Interviewer: What is the starting design, and how does it sit? The target is ribosomal protein S8 from Candidatus Nanohaloarchaea.

Target sequence: MTNDTTASALNAIDNALKAGKQEAHLSPTSTTVRDTLLKLQEHTYIKVFEEVEDGRGDQFRVHLEDASINRIKPVKPNFFVGSDEYQKWEKRHLPARGFGDLIVTTPQGIMTHEEAREQNLGGRLLGYVY

Starting minibinder: SKEIEKKLEKKKKELAKEFKKVLKKYGGKGKDDDVVEFFLVAMDISDDNKKFLEILAYRFRRLLKELKYKNVDEIEEAYLKLLEEYLEFKRSQ

Predicted complex (target, then binder):
């Protein structure tokens, strides 16, 4: 694990799900991790998460019991993906066309690849979820 | 458990063939393989979580519109029926 807080957070969620845990604990927090969790919540992959103060950069607590995630992984390096290139990355990481989401950081914020495509935005690929 | 897995795989193949017939009945497109692949994955990862199944149905309908299928309602109805048949079969094992 390097200094990539977002990659660590995605792996922590996946590992907690595989272990059958009721929560994933993500630390330290960051704006990118928070925005990623909000996007996951918006697309119903998770229902609830909490930010908890611990005096050392805080943590997110992600409730997994009612989550709808089969796999969530970071993609490294964070390749730039043009607005017309999302389909190849979708095929590479997602199990079927239309199934799941790529998570992309764009000039307008964290988005799914379909949201970014609709807005004609390219961005850097952070990870995927399905 | 290996015997159960074989029964589930055989049932998935049977239902996938049935779904392909539905797609061909509605004037199949060159993208039918993408639609069948979605159905196969849906059978692999679905459980009895009603909200999850509704999310998948929404995404399935969106895929059909993206691929410009014209009989979206009929195809989605077949998808839902066959997926429920698979889930019932899975429960009976």
């Amino acid at each position: 694990m390097t200094n990539d807080t977002t990659a660590s957070a995605l792996n922590a969620i996946d590992n907690a799900l595989k272990a059958g845990k009721q929560e994933a604990h993500l630390s330290p927090t960051s704006t990118t991790v928070r925005d990623t969790l909000l996007k996951l919540q918006e697309h119903t992959y998770i229902k609830v998460f909490e930010e908890v103060e611990d005096g050392r950069g805080d943590q997110f607590r992600v409730h997994l019991e009612d989550a709808s995630i089969n796999r969530i992984k970071p993609v490294k390096p964070n390749f730039f993906v043009g607005s017309d290139e999302y389909q190849k990355w979708e095929k590479r990481h997602l199990p079927a066309r239309g199934f799941g989401d790529l998570i992309v950081t764009t000039p307008q914020g964290i988005m799914t690849h379909e949201e970014a495509r609709e807005q004609n935005l390219g961005g850097r690929l952070l990870g995927y979820v399905y | 458990s290996k015997e159960i897995e074989k029964k589930l795989e055989k049932k998935k193949k049977e239902l996938a063939k049935e779904f392909k017939k539905v797609l061909k009945k509605y004037g199949g497109k060159g993208k039918d393989d993408d639609v069948v692949e979605f159905f196969l994955v849906a059978m692999d990862i679905s459980d009895d979580n009603k909200k999850f199944l509704e999310i998948l149905a929404y995404r399935f309908r969106r895929l059909l519109k993206e691929l410009k299928y014209k009989n979206v309602d009929e195809i989605e109805e077949a998808y839902l029926k066959l997926l429920e048949e698979y889930l019932e079969f899975k429960r009976s094992q």

Designer: The binder's second and third helices lie against the target loop running from Pro95 to Gly100. Nonpolar side chains gather around the target's Phe99, while charged ones pair with its Arg97, Asp101, Glu114 and Arg117. All structures here are modeled, so every effect on binding is a prediction rather than a measurement. Each step is compared with the incumbent, the best design so far.

Interviewer: What does the binder substitution E66D do?

Designer: Glu66, on helix 3, forms salt bridges with the target's Arg97 and Arg117, near its Glu114. Predicted affinity decreases, and no reliable pose emerges. Aspartate keeps the charge but may lack the reach.

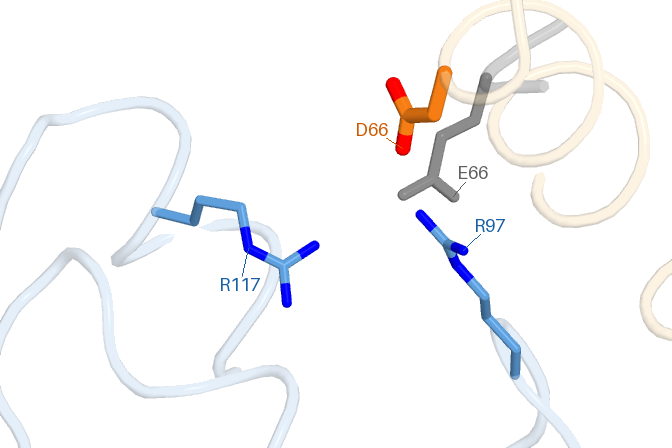
E66D with target Arg97 and Arg117, showing the old side chain in gray, the new in orange and target residues in blue. Each close-up shows one of several predicted models, with close polar atoms joined by dashes; the text follows the consensus of the predictions, so the two can differ.

Interviewer: And E66K?

Designer: This reverses the charge in those same salt bridges. The variant ranks far lower, without a dependable pose. The target's arginines probably repel lysine.

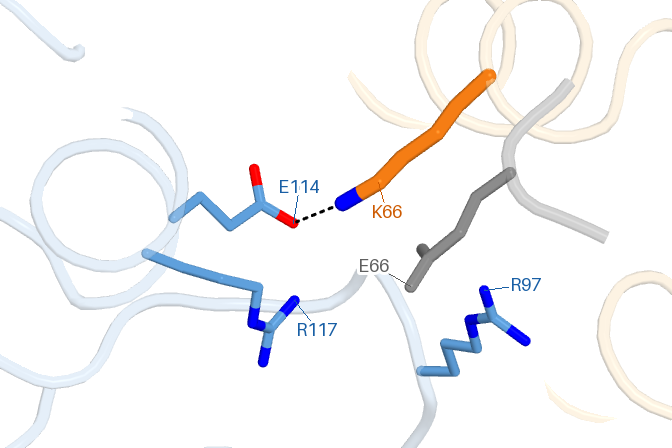
E66K with target Arg97, Glu114 and Arg117.

Interviewer: What about V41F, on helix 2?

Designer: Val41 rests against the target's Pro95, Ala96 and Phe99. Predicted affinity decreases sharply, and the binder's placement becomes uncertain. There may be no room for a ring so close to the loop.

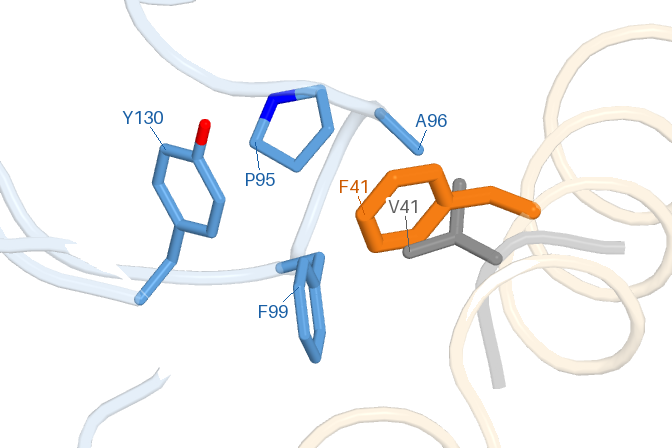
V41F with target Pro95, Ala96, Phe99 and Tyr130.

Interviewer: Next door, A42N?

Designer: Ala42 only grazes the target's Phe99. Asparagine ranks much lower, with no trustworthy pose. So light a contact explains little, though a larger polar group might disturb nearby packing.

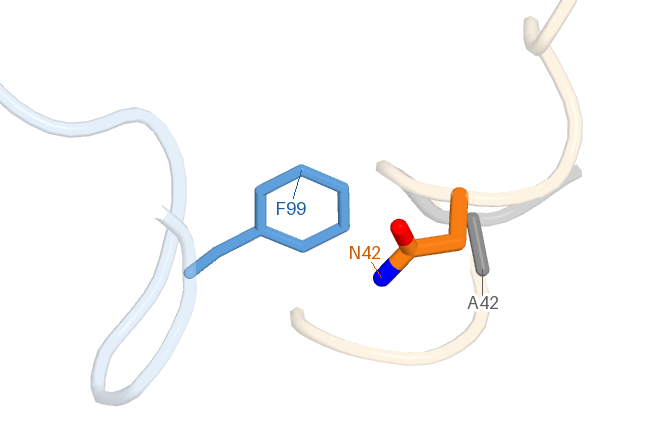
A42N overlaid on the incumbent's pose, with target Phe99.

Interviewer: How do V41L and L67E fare together?

Designer: Val41 sits on the target loop, and Leu67 brushes the target's Arg97. The pair ranks far lower and cannot be placed reliably. Crowding at 41 would fit the phenylalanine result, but the new charge could also be responsible.

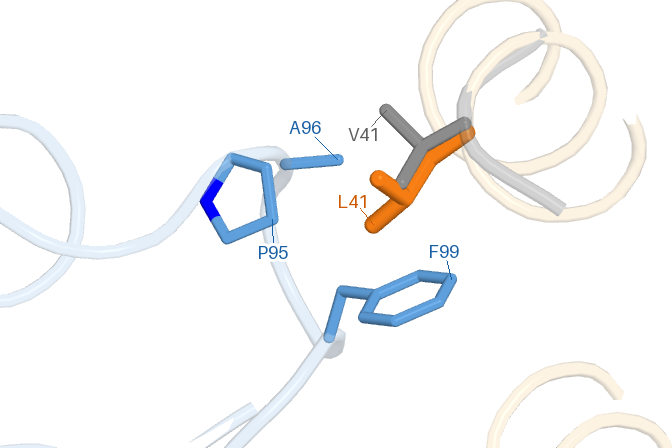
V41L overlaid on the incumbent's pose, with target Pro95, Ala96 and Phe99.

Interviewer: L56E with R62H?

Designer: On helix 3, Leu56 lies against the target's Phe99, and Arg62 pairs with its Glu114. There is a large decrease in predicted affinity, and no convincing pose. Either an acid beside the ring or the loss of the salt bridge could account for it.

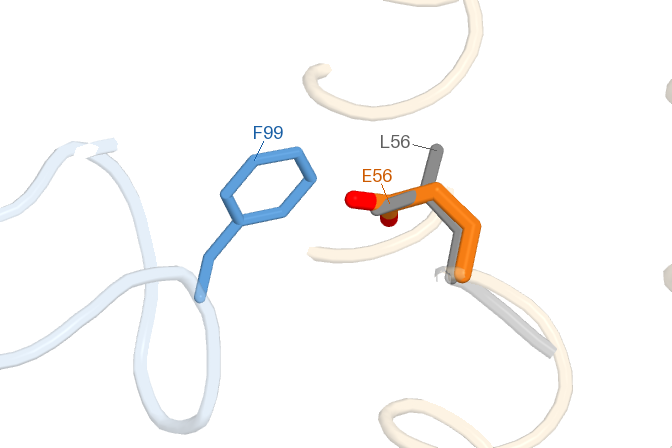
L56E overlaid on the incumbent's pose, with target Phe99.

Interviewer: What happens with F38D, L63Y and E66A?

Designer: Phe38 covers the target's Gly98 and Phe99, Leu63 leans on its Arg97, and Glu66 bridges its arginines. This variant ranks far lower, its pose unresolved. It gives up both aromatic packing and charge pairing, so the cause cannot be isolated.

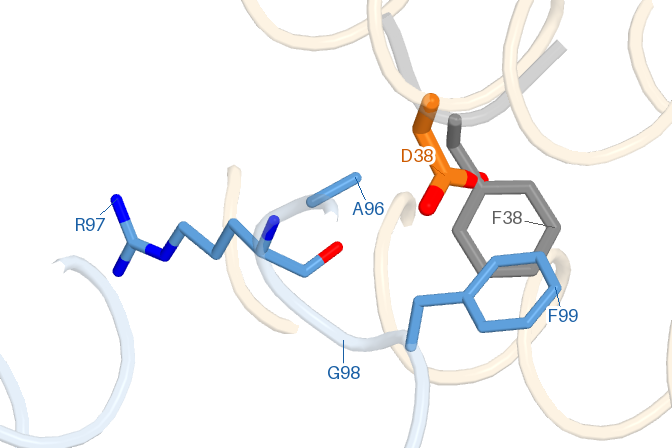
F38D overlaid on the incumbent's pose, with target Ala96, Arg97, Gly98 and Phe99.

Interviewer: And I45Y?

Designer: Ile45, on helix 2, contacts the target's Asn70 and Phe99. Predicted affinity increases greatly, making this the incumbent. The binder's new Tyr45 keeps those contacts and also reaches the target's Pro95 and Tyr130. Its broad ring apparently fills space that isoleucine leaves open.

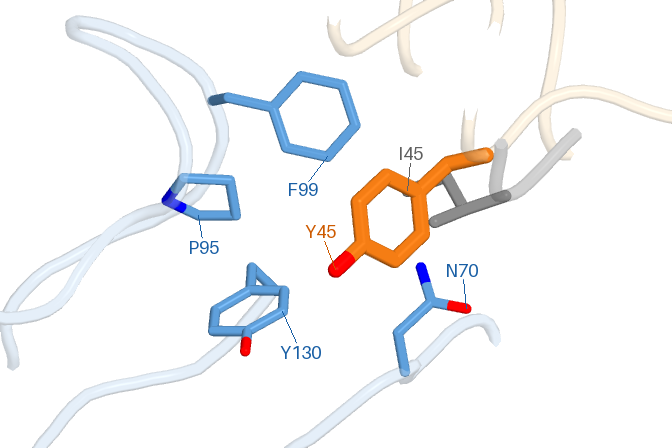
I45Y with target Asn70, Pro95, Phe99 and Tyr130.

Interviewer: What about D34E with V35P?

Designer: Asp34 lies along the target's Arg97 and forms a salt bridge with it, while Val35 has no lasting target contact. The variant ranks lower. Glu34 keeps the bridge but not the packing, and the binder's Glu37 and Arg59 lose packing against the target's Ala96 and Tyr45, respectively. Proline may distort helix 2, though the longer acid could contribute.

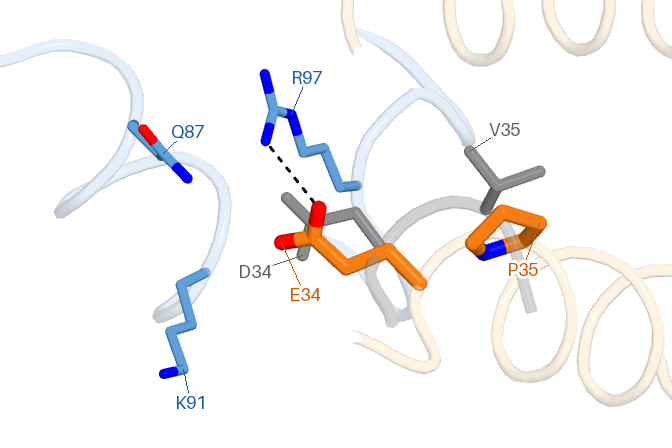
D34E and V35P with target Gln87, Lys91 and Arg97.

Interviewer: F52S, on helix 3?

Designer: In the incumbent, Phe52 only skims the target's Ser68, Asn70 and Phe99. Predicted affinity is essentially unchanged, so the incumbent stays. Serine still brushes Ser68, and the binder's Arg62 gains a salt bridge to the target's Asp101. The ring seems dispensable.

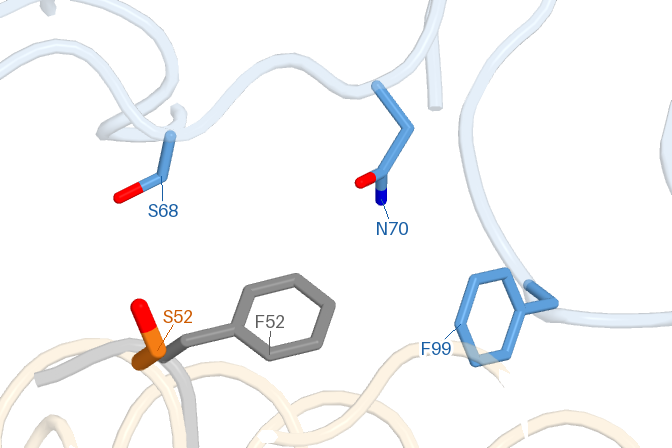
F52S with target Ser68, Asn70 and Phe99.

Interviewer: How about E37F, Y45N and L67Q?

Designer: Glu37 rests on the target's Ala96, the binder's Tyr45 spans the patch around Phe99, and Leu67 grazes Arg97. The combination ranks much lower, with no reliable pose. Losing the tyrosine ring is a plausible cause, though not a separable one.

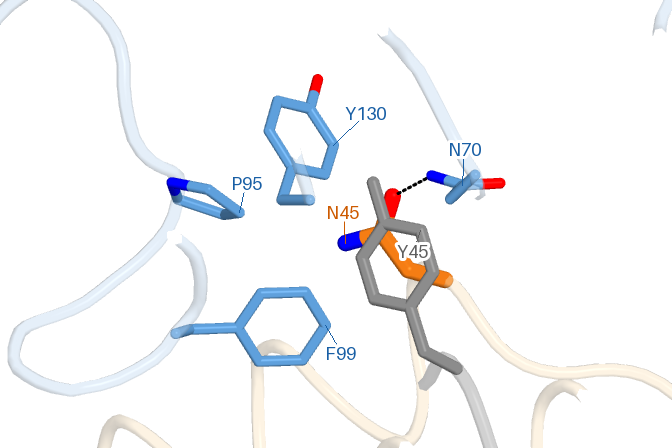
Y45N with target Asn70, Pro95, Phe99 and Tyr130.

Interviewer: And V41A with S46A?

Designer: Val41 touches the target's Pro95, Ala96 and Phe99, whereas Ser46, in a loop, makes no regular target contact. Predicted affinity increases, and both substitutions carry forward. Ala41 retains Pro95 and Phe99, while the binder's Arg59 trades packing on the target's Tyr45 for a hydrogen bond to the Gly100 backbone. A smaller residue at 41 may let the helices settle better, but Ala46 could share the credit.

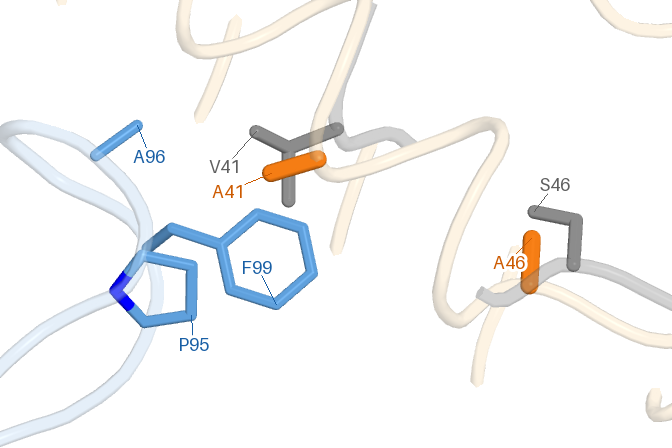
V41A and S46A with target Pro95, Ala96 and Phe99.

Interviewer: What does Y45A do?

Designer: It removes the ring contacting the target's Asn70, Pro95, Phe99 and Tyr130. The design ranks lower. Alanine reaches only Phe99, and although the binder's Phe52 now rests on Ser68, its Glu66 loses the bridge to Arg117. A methyl group is probably too small for this patch.

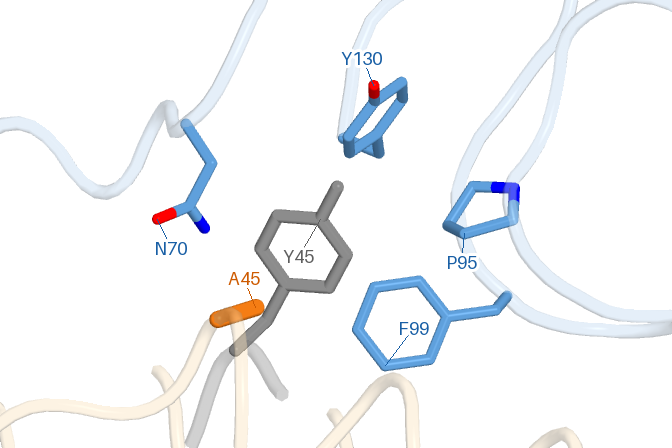
Y45A with target Asn70, Pro95, Phe99 and Tyr130.

Interviewer: Y45F, I55V and E66K together?

Designer: The binder's Tyr45 covers that patch, Ile55 grazes the target's Thr44, and Glu66 pairs with its Arg97 and Arg117. Predicted affinity decreases. Phe45 and Val55 preserve their predecessors' contacts, but Arg59 loses its bond to the target's Gly100. Lys66 pairs with Glu114 while facing both arginines. Given its earlier result alone, lysine is the likeliest cause.

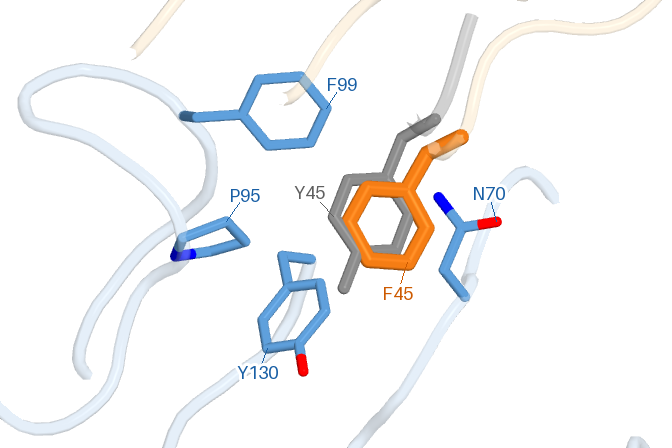
Y45F with target Asn70, Pro95, Phe99 and Tyr130.

Interviewer: What about L80K?

Designer: Leu80, on helix 4, has no persistent contact with the target. The variant ranks about level and is not kept. Lysine makes none either, presumably being too distant, although the binder's Phe52 settles against the target's Ser68.

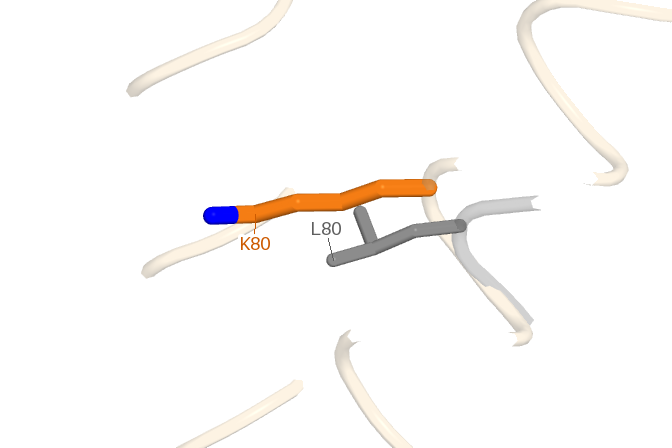
L80K, with no target residue near enough to draw.

Interviewer: And E37Q, L40I and F52Q?

Designer: Glu37 now just brushes the target's Ala96, Leu40 has no regular target contact, and Phe52 skims Asn70 and Phe99. This step ranks higher and becomes the incumbent. Gln52 packs against the target's Ser68 and hydrogen-bonds to it, while Gln37 lightly touches Pro95 and Ala96. The binder's Asp47 also bonds to Ser68, its Tyr45 gains a backbone hydrogen bond with Asn70, and its Ile55 rests on Thr44. An amide plausibly suits this polar edge, though no substitution is isolated.

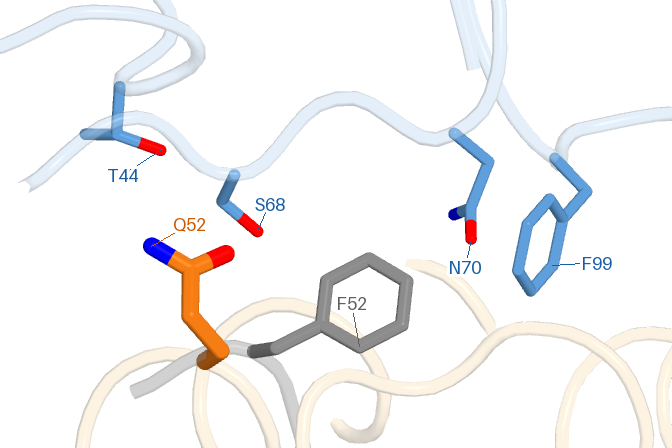
F52Q with target Thr44, Ser68, Asn70 and Phe99.

Interviewer: How do F38L, A41E and I55T fare?

Designer: Phe38 lies on the target's Gly98 and Phe99, Ala41 on Pro95 and Phe99, and Ile55 on Thr44. Predicted affinity decreases steeply, leaving no dependable pose. Glutamate may be too large and charged for position 41, and the other substitutions trim nonpolar surface.

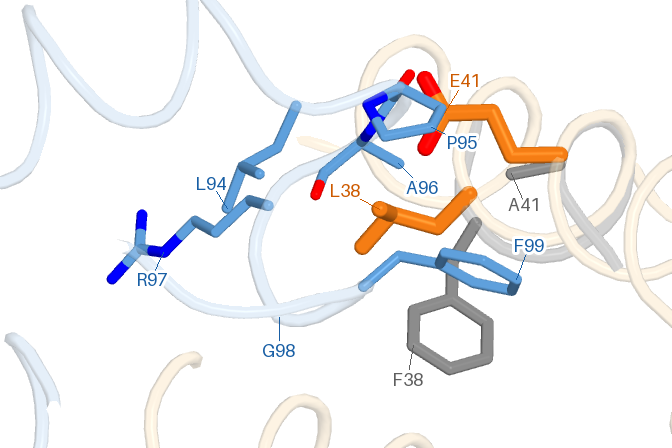
F38L and A41E overlaid on the incumbent's pose, with the target loop from Leu94 to Phe99.

Interviewer: What about Y45I with R62Y?

Designer: The binder's Tyr45 has its ring contacts and its bond with Asn70, while Arg62 pairs with the target's Glu114. The result ranks far lower. Ile45 keeps only packing on Asn70 and Phe99, and Tyr62 finds no steady partner. At the target's Ser68, Asp47 loses its hydrogen bond and Gln52 its packing. Both substitutions probably contribute.

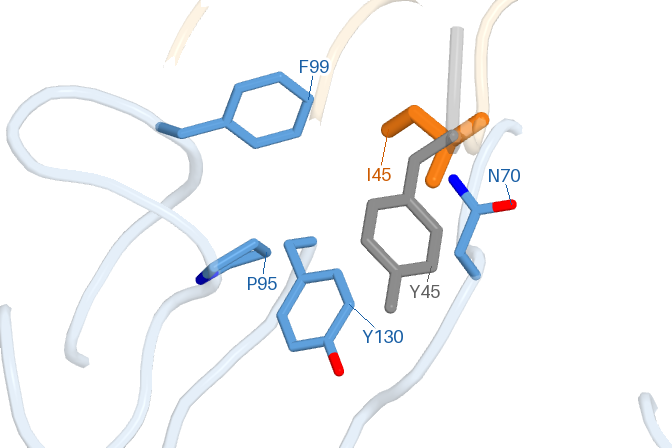
Y45I with target Asn70, Pro95, Phe99 and Tyr130.

Interviewer: And D34R, F38L and R59Y?

Designer: Asp34 pairs with the target's Arg97, Phe38 covers Gly98 and Phe99, and Arg59 engages Gly100 and Asp101. A large decrease in predicted affinity follows, and the pose is uncertain. Arginine facing Arg97 may be repelled, and tyrosine cannot form the Asp101 salt bridge, but the effects are entangled.

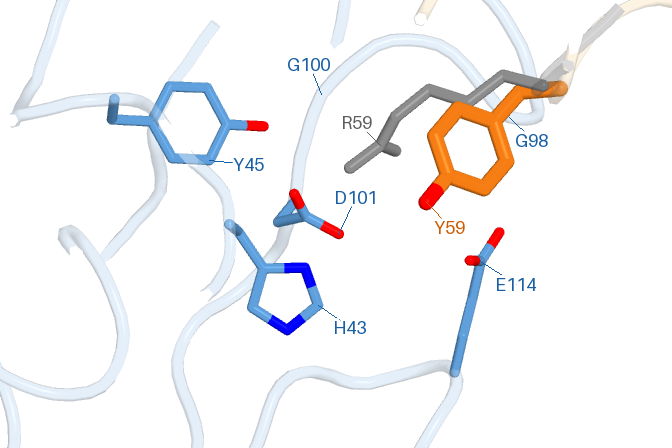
R59Y overlaid on the incumbent's pose, with target His43, Tyr45, Gly98, Gly100, Asp101 and Glu114.

Interviewer: Which design ranks highest overall?

Designer: The one carrying E37Q, L40I, V41A, I45Y, S46A and F52Q. It ranks far higher than the start, with a confidently predicted interface.

Final sequence: SKEIEKKLEKKKKELAKEFKKVLKKYGGKGKDDDVVQFFIAAMDYADDNKKQLEILAYRFRRLLKELKYKNVDEIEEAYLKLLEEYLEFKRSQ

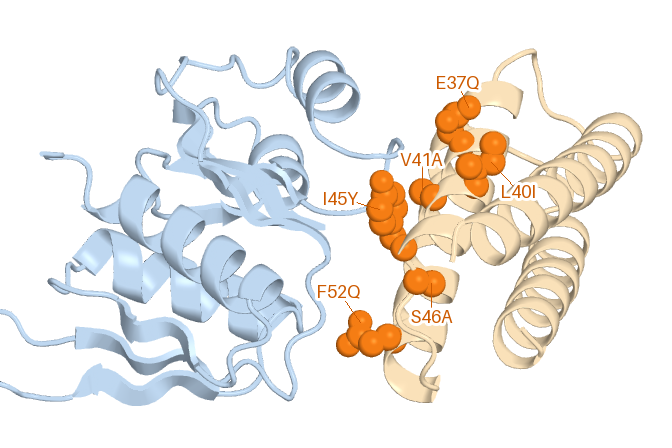
The final complex, with the target pale blue, the binder pale orange and side chains differing from the start as orange spheres.

Interviewer: So what does this target want from a binder?

Designer: The predictions favor a nonpolar cluster around the target's Phe99, made of binder Phe38, Leu56, a small residue at 41, and a tyrosine at 45 reaching the target's Pro95 and Tyr130. At the edge, binder Gln52 and Asp47 offer hydrogen bonds to Ser68, and Ile55 covers Thr44.

They also favor matched charges. Binder Asp34 and Glu66 meet the target's Arg97, with Leu63 packed alongside and Glu66 extending to Arg117. Binder Arg59 and Arg62 meet the target's Asp101 and Glu114.

They argue against bulk at 41, asparagine at 42, loss of the ring at 45, and a shorter or positive side chain at 66. Charges within the nonpolar cluster and proline in helix 2 also look unfavorable, though that evidence comes only from combined substitutions.